# Side-chain preferences at the interface of a minibinder and an HxlR-type protein

The starting design is a helical minibinder of 94 residues that lays its first and third helices against an HTH hxlR-type domain-containing protein from Bacillaceae. All structures and changes in binding described here are computed predictions, not observations.

Target sequence: MDQKKICPRFEKALKILNHRWNTLLIFQLLDGPQRYSVIKNQLNISSRVLTERLKELETEEIVLRTVIPSTPVVIEYELTEKGYALAPVLKAIEQWSSEWVAITEK

Starting design: SDEQRRQQDRYLRRMIARLRRRIALGREYGVDEAEIRAIEEVIREMEAFLADPDADEEDFRRLIRDVMRARRRFGRVLHRSFALSEEERRRRRR

Modelled complex:
Amino acid sequence: MDQKKICPRFEKALKILNHRWNTLLIFQLLDGPQRYSVIKNQLNISSRVLTERLKELETEEIVLRTVIPSTPVVIEYELTEKGYALAPVLKAIEQWSSEWVAITEK
Amino acid sequence: SDEQRRQQDRYLRRMIARLRRRIALGREYGVDEAEIRAIEEVIREMEAFLADPDADEEDFRRLIRDVMRARRRFGRVLHRSFALSEEERRRRRR
């Protein structure tokens, strides 16, 4: 029996969190619902990358894209309950980084 | 139109359910009850819209402005609650 077998669920979670922009997007959305342009500007992320990452996070049910039926229509992104469950994980990474990660001067 | 009003009603019902789940999460993390009451007031505004067959597009736009503002405020409050302490959260689940 292989004692080092990795749980498939944990491996999938790591694939999601290992992508730089996925974690930064989730962290950004901890502040509540935001429009595409607000997310793009605050993260300084290209539209191509932002669209790809939001689509992946929607597929994983971490992010919800909401169409508000007003005139004109408003599109917002927010975390689902599944997405908010990652908050303690991201806060722990943030805390660990503040203690252990050195910032290299440019 | 009747179809647009049906879409608005569906959105509001889904949003009320979602906000109630956010309130429960907020209470779990110790969000101040004043912030909980503020978001509950917005839920009552959405319920009032749902109950008013004469509410029009301008009423909906005004409601959505208030809802969006309240959701953003509550999101920031909730986020700060996560930042306070992982240790405090663990103690509360005992």

At one end of the interface, binder Tyr11, Phe60 and Ile64 gather around target Ile68 and Pro69, where a strand runs into a loop, while polar side chains hydrogen-bond to target Thr71. In the middle, binder Arg18 and Arg71 meet an acidic patch formed by target Glu76 and Glu78. At the other end, binder Leu25, Leu78, His79 and Phe82 rest on the target's helices. Each mutant is made from and compared with the working design, meaning the best design so far.

## The acidic patch and its flanks

Leucine in place of Arg18, on the first helix, is predicted to be deleterious. The arginine forms a salt bridge with target Glu78, whereas the shorter, uncharged leucine only grazes it. Binder Met68 and Arg71 also lose their contacts with target Glu76, suggesting that neighbouring interactions on this patch depend on one another.

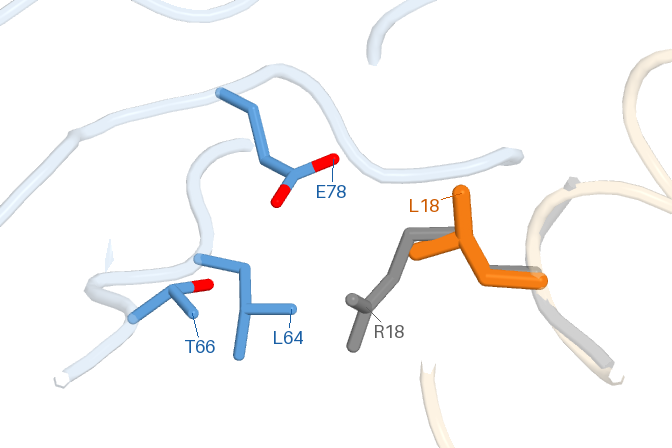
Leucine (orange) in place of Arg18 (gray), with target Leu64, Thr66 and Glu78 in blue. The close-ups each come from a single predicted structure, whose polar contacts are dashed; the text goes by what most predictions agree on, which may be fewer bonds.

With tyrosine in place of Ile64 and phenylalanine in place of His79, both on the third helix, predicted binding is reduced. Tyr64 stays against target Ile68 and adds a hydrogen bond to Glu76. Phe79 reaches more nonpolar surface but cannot make the histidine's hydrogen bonds to target Asp31 and Lys91. That loss may outweigh the gains, although the two substitutions are not separated.

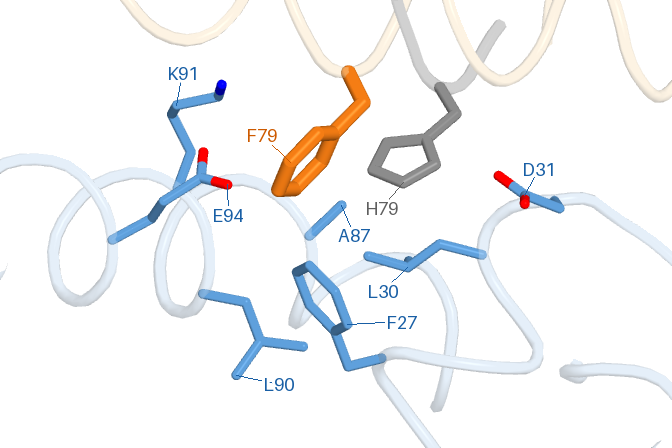
Phenylalanine in place of His79, among target Phe27, Leu30, Asp31 and Lys91.

Lysine in place of Arg61 leaves predicted binding essentially unchanged. Both long, basic side chains donate a hydrogen bond to the backbone of target Thr71, which probably explains the tolerance. The working design keeps the arginine.

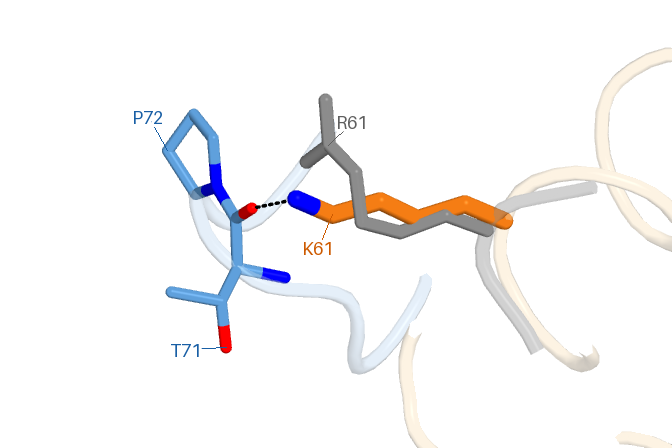
Lysine in place of Arg61, beside target Thr71 and Pro72.

## The Thr71 loop and the adjoining strands

A mutant with lysine in place of Glu57 and leucine in place of Ala83 is predicted to be strongly deleterious. Glu57 hydrogen-bonds to the side chain and backbone of target Thr71; the lysine finds no lasting contact, and binder Arg61 lets go of the same threonine. At the opposite end of the third helix, Leu83 settles against target Ala87 and Lys91, apparently without compensating for the loosened loop.

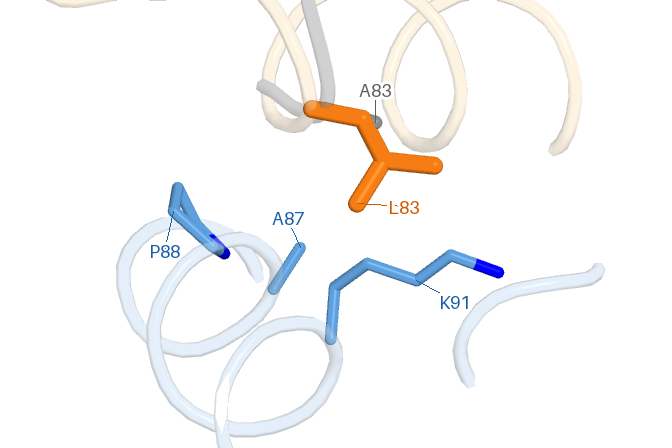
Leucine in place of Ala83, near target Ala87, Pro88 and Lys91, with the old binder laid onto the new pose.

Arginine in place of Glu57, together with methionine in place of Arg76, reduces predicted binding. Arg57 loses the hydrogen bonds to target Thr71, Met76 scarcely reaches target Asp31, and binder Gln7 and Gln8 part from target Pro69. Both basic replacements at position 57 remove a hydrogen-bond acceptor, a plausible cost, though neither is tested alone.

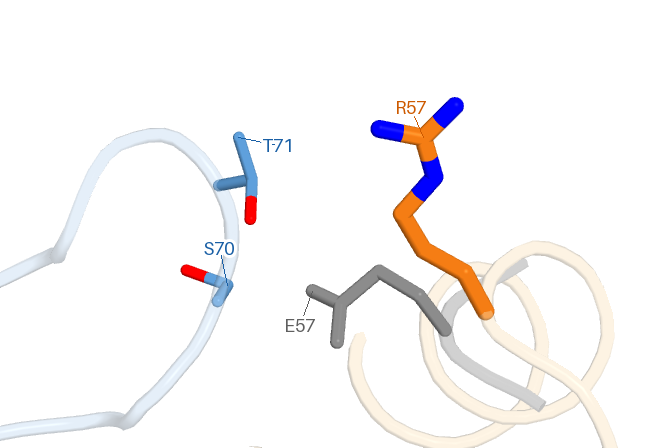
Arginine in place of Glu57, next to target Ser70 and Thr71.

Valine in place of Gln7 and lysine in place of Arg71 are jointly predicted to be deleterious. Valine preserves the contact with target Pro69. Lys71 retains target Pro33 and Glu78 but no longer pairs with Glu76, and binder Arg18 loses its own salt bridge. Arginine's broad guanidinium group seems better suited than a single amine to spanning neighbouring carboxylates.

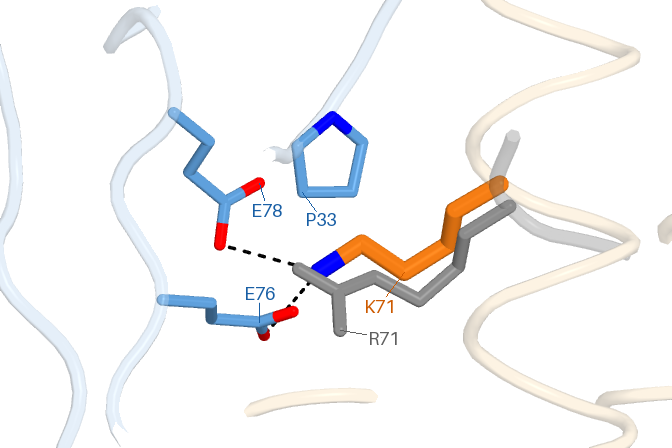
Lysine in place of Arg71, with target Pro33, Glu76 and Glu78.

## The helical face around Tyr84

Tryptophan in place of Tyr29 lowers predicted binding. The tyrosine only brushes target Pro88, while the larger indole lies against Tyr84 and Ala87. However, binder Phe82 leaves target Tyr84, and binder His79 loses its contact with target Phe27 and its hydrogen bond to Lys91. The new ring appears to gain surface at its neighbours' expense.

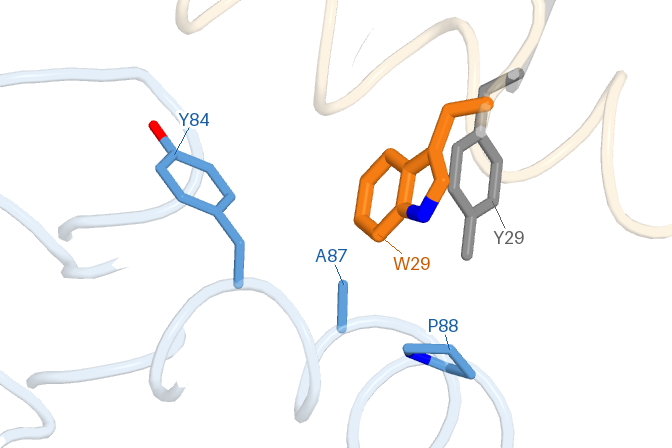
Tryptophan in place of Tyr29, by target Tyr84, Ala87 and Pro88.

Proline in place of Arg22 is predicted to be deleterious. It still touches target Tyr84 but cannot supply the arginine's hydrogen bond to the backbone of target Leu79. Proline also tends to distort helices, which may explain why contacts change as far away as binder Tyr11 and Phe82.

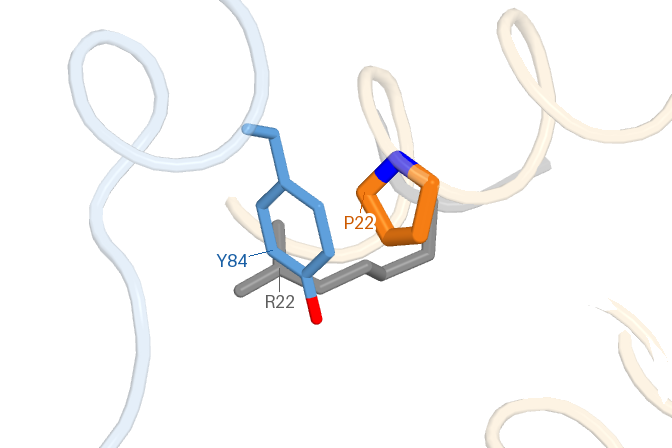
Proline in place of Arg22, beside target Tyr84, with the old binder laid onto the new pose.

When phenylalanine stands in place of Gln7 and threonine in place of Arg22, predicted binding is reduced. Phe7 maintains contact with target Pro69, but the short threonine holds neither Leu79 nor Tyr84 of the target. Hydrogen bonds to target Thr71 disappear as well. Together with the proline mutant, this suggests that position 22 benefits from arginine's reach.

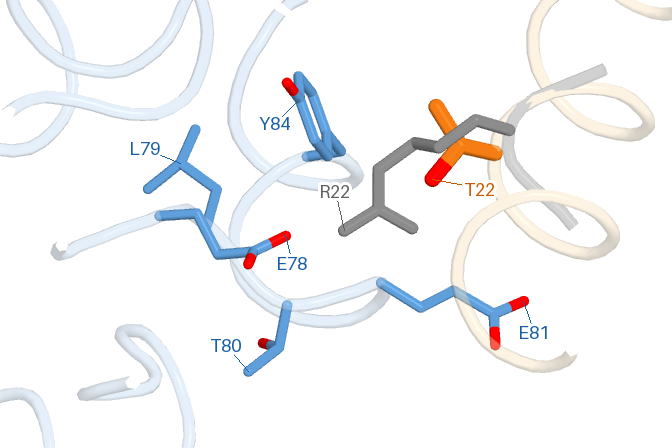
Threonine in place of Arg22, with target Glu78, Leu79, Glu81 and Tyr84.

Combining tyrosine in place of Phe82 with arginine in place of Glu86 is predicted to be deleterious. The hydroxylated ring keeps target Ala87 but shifts from Tyr84 towards Ala85 and Pro88, and binder Leu25 also loses target Tyr84. Position 86, on the fourth helix, goes from no stable contact to a marginal one with target Pro88. Poorer coverage of the target's tyrosine may account for the result.

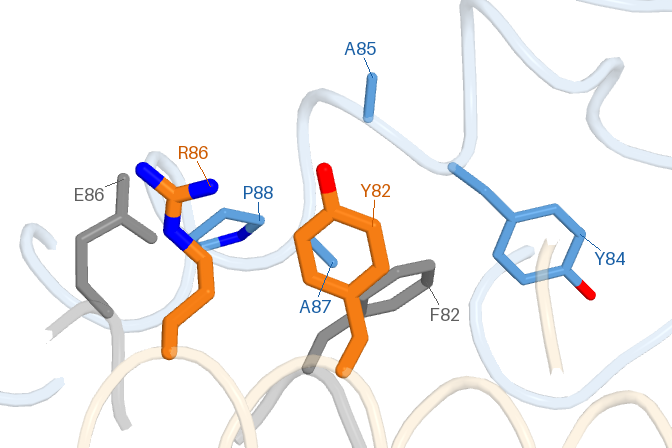
Tyrosine in place of Phe82 and arginine in place of Glu86, near target Tyr84, Ala85, Ala87 and Pro88, with the old binder laid onto the new pose.

## The strand surface and the Pro33 loop

Tyrosine in place of Arg18 with valine in place of Phe60 greatly reduces predicted binding. The mutant cannot be placed reliably on the target, so its contacts are unknown. It removes both a charge paired with target Glu78 and a ring covering target Ile68, Pro69 and Ser70, and may therefore weaken two regions at once.

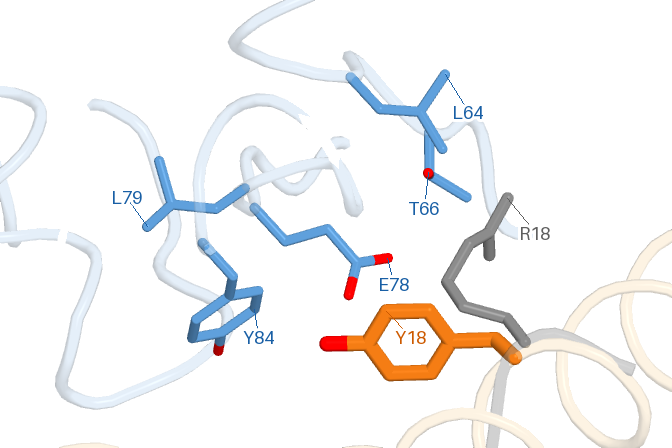
Tyrosine in place of Arg18, near target Leu64, Thr66 and Glu78, with the mutant laid onto the earlier design's pose.

Glutamine in place of Arg72 is predicted to be beneficial. Old and new side chains alike only skim target Asp31 and Pro33 from the third helix, so the contacts do not explain the gain. This mutant becomes the working design.

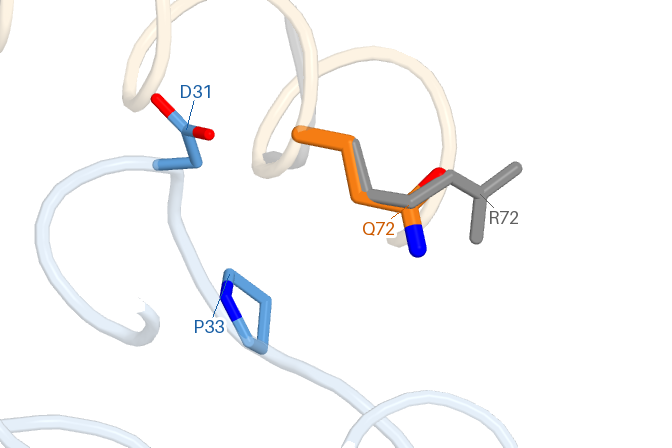
Glutamine in place of Arg72, near target Asp31 and Pro33.

With phenylalanine in place of Tyr11 and tyrosine in place of Met68, predicted binding is improved. Phe11 covers target Thr66, Ile68 and Pro69 as the tyrosine does, so the hydroxyl seems dispensable. Met68, in the working design, touches target Pro33 and Glu76; Tyr68 keeps both and extends to target Arg35. Binder Arg18 also gains a hydrogen bond to target Thr66. Neither substitution can be credited alone, and both are carried forward.

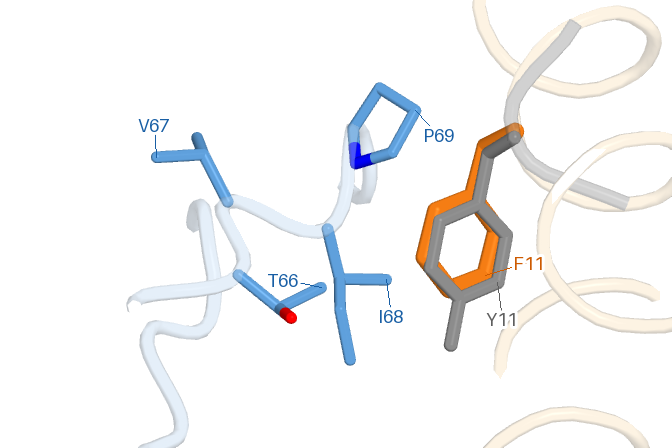
Phenylalanine in place of Tyr11, with target Thr66, Val67, Ile68 and Pro69.

Alanine in place of Glu58 is predicted to be neutral. Neither residue engages the target in any sustained way, in contrast to the adjacent binder Glu57. The substitution is not retained.

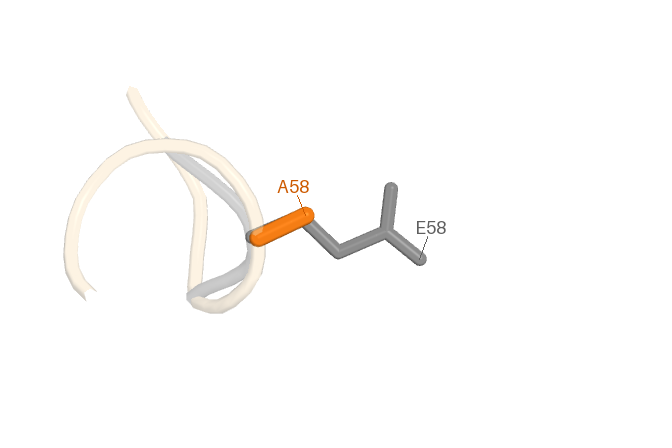
Alanine in place of Glu58, with no target residue close enough to be drawn.

## Around Asp31 and Pro69

Isoleucine in place of Phe11 and methionine in place of His79 together reduce predicted binding. The smaller isoleucine keeps target Thr66 and Pro69 but loses Ile68. Methionine lies against target Leu30, Ala87 and Lys91, giving up Phe27 and the hydrogen bonds to Asp31 and Lys91. Either change could be responsible, although both mutants that replace His79 share the loss of those bonds.

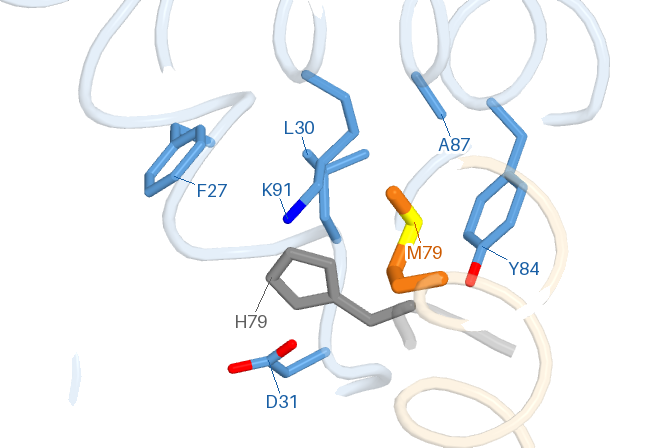
Methionine in place of His79, among target Phe27, Leu30, Asp31, Ala87 and Lys91.

Tryptophan in place of Gln72 is predicted to be deleterious. In the current working design, the glutamine rests on target Pro33 and hydrogen-bonds to its backbone. The indole spreads across target Asp31, Gly32 and Pro33 and bonds to the Asp31 backbone instead, while binder His79 loses its hydrogen bond to target Lys91. Added bulk may thus unsettle the nearby histidine site.

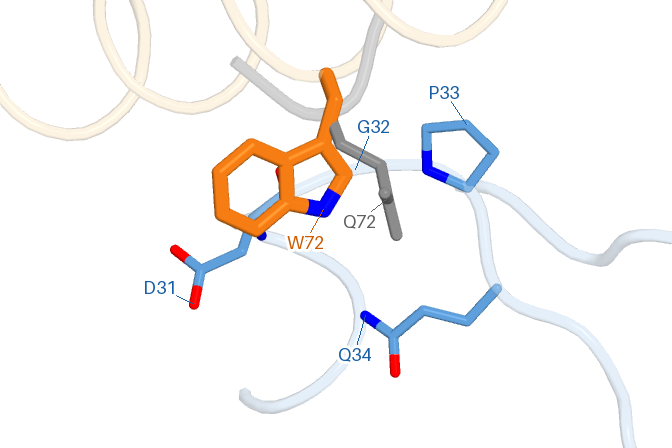
Tryptophan in place of Gln72, along target Asp31, Gly32, Pro33 and Gln34.

For valine in place of Phe60 with alanine in place of Gly75, predicted binding is reduced. Valine loses the ring's hold on target Ile68, Pro69 and Ser70, and binder Gln4, Gln7 and Gln8 shed interactions with that proline. Ala75, like the glycine, makes only glancing contact around target Asp31. The missing ring is the likelier cause, though it is never removed on its own.

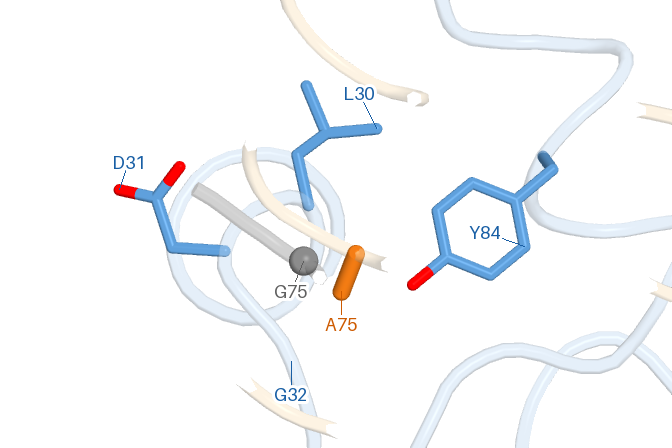
Alanine in place of Gly75, near target Leu30, Asp31, Gly32 and Tyr84.

Leucine in place of Gln4 leaves predicted binding about the same. Hydrogen bonds to target Thr71 and the Pro69 backbone give way to nonpolar contact with Pro69, and binder Glu57 also releases target Thr71. The new contact may offset these losses, which suggests that the loop's hydrogen bonds are not all essential. The working design keeps Gln4.

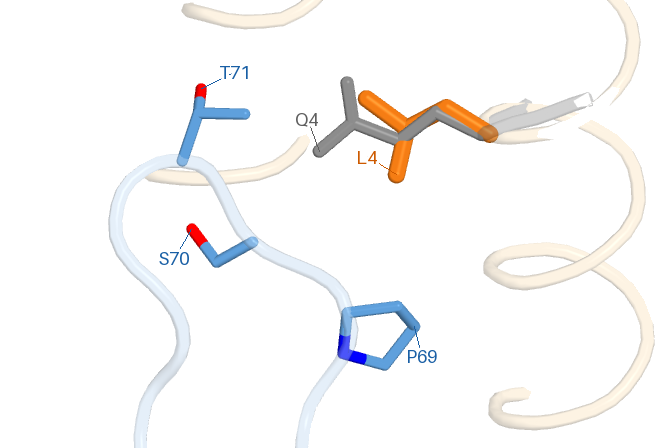
Leucine in place of Gln4, beside target Pro69, Ser70 and Thr71.

## The interface as a whole

The best design carries phenylalanine in place of Tyr11, tyrosine in place of Met68 and glutamine in place of Arg72. Its predicted binding is greatly improved over the start, and its interface is modelled with confidence.

Final design: SDEQRRQQDRFLRRMIARLRRRIALGREYGVDEAEIRAIEEVIREMEAFLADPDADEEDFRRLIRDVYRARQRFGRVLHRSFALSEEERRRRRR

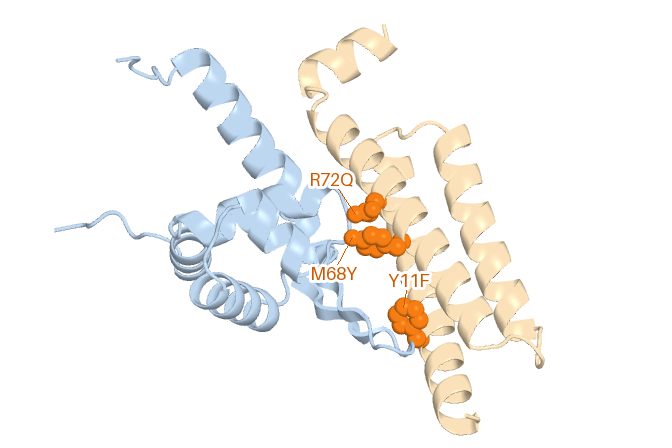
The final complex, with the target pale blue, the binder pale orange and the side chains that differ from the start as orange spheres.

The predictions favor aromatic rings at binder positions 11 and 60 to cover target Ile68 and Pro69, with tyrosine at 68 and glutamine at 72 beside target Pro33. They favor arginines at binder positions 18, 22 and 71, which in the final design together pair with target Glu76, Glu78 and Glu81. On the helical face, the preferred arrangement has binder His79 combining ring contact with hydrogen bonds to target Asp31 and Lys91, while binder Leu25, Leu78 and Phe82 cover target Tyr84. Several of these preferences rest on paired substitutions and remain inferences.

Binder positions 4, 58 and 61 tolerate the substitutions tried. The predictions argue against shortening the central arginines, putting proline in the first helix, placing a basic residue at 57 or making position 79 purely nonpolar. They also disfavor tryptophan at 29 or 72, where added contact comes at the cost of interactions already in place.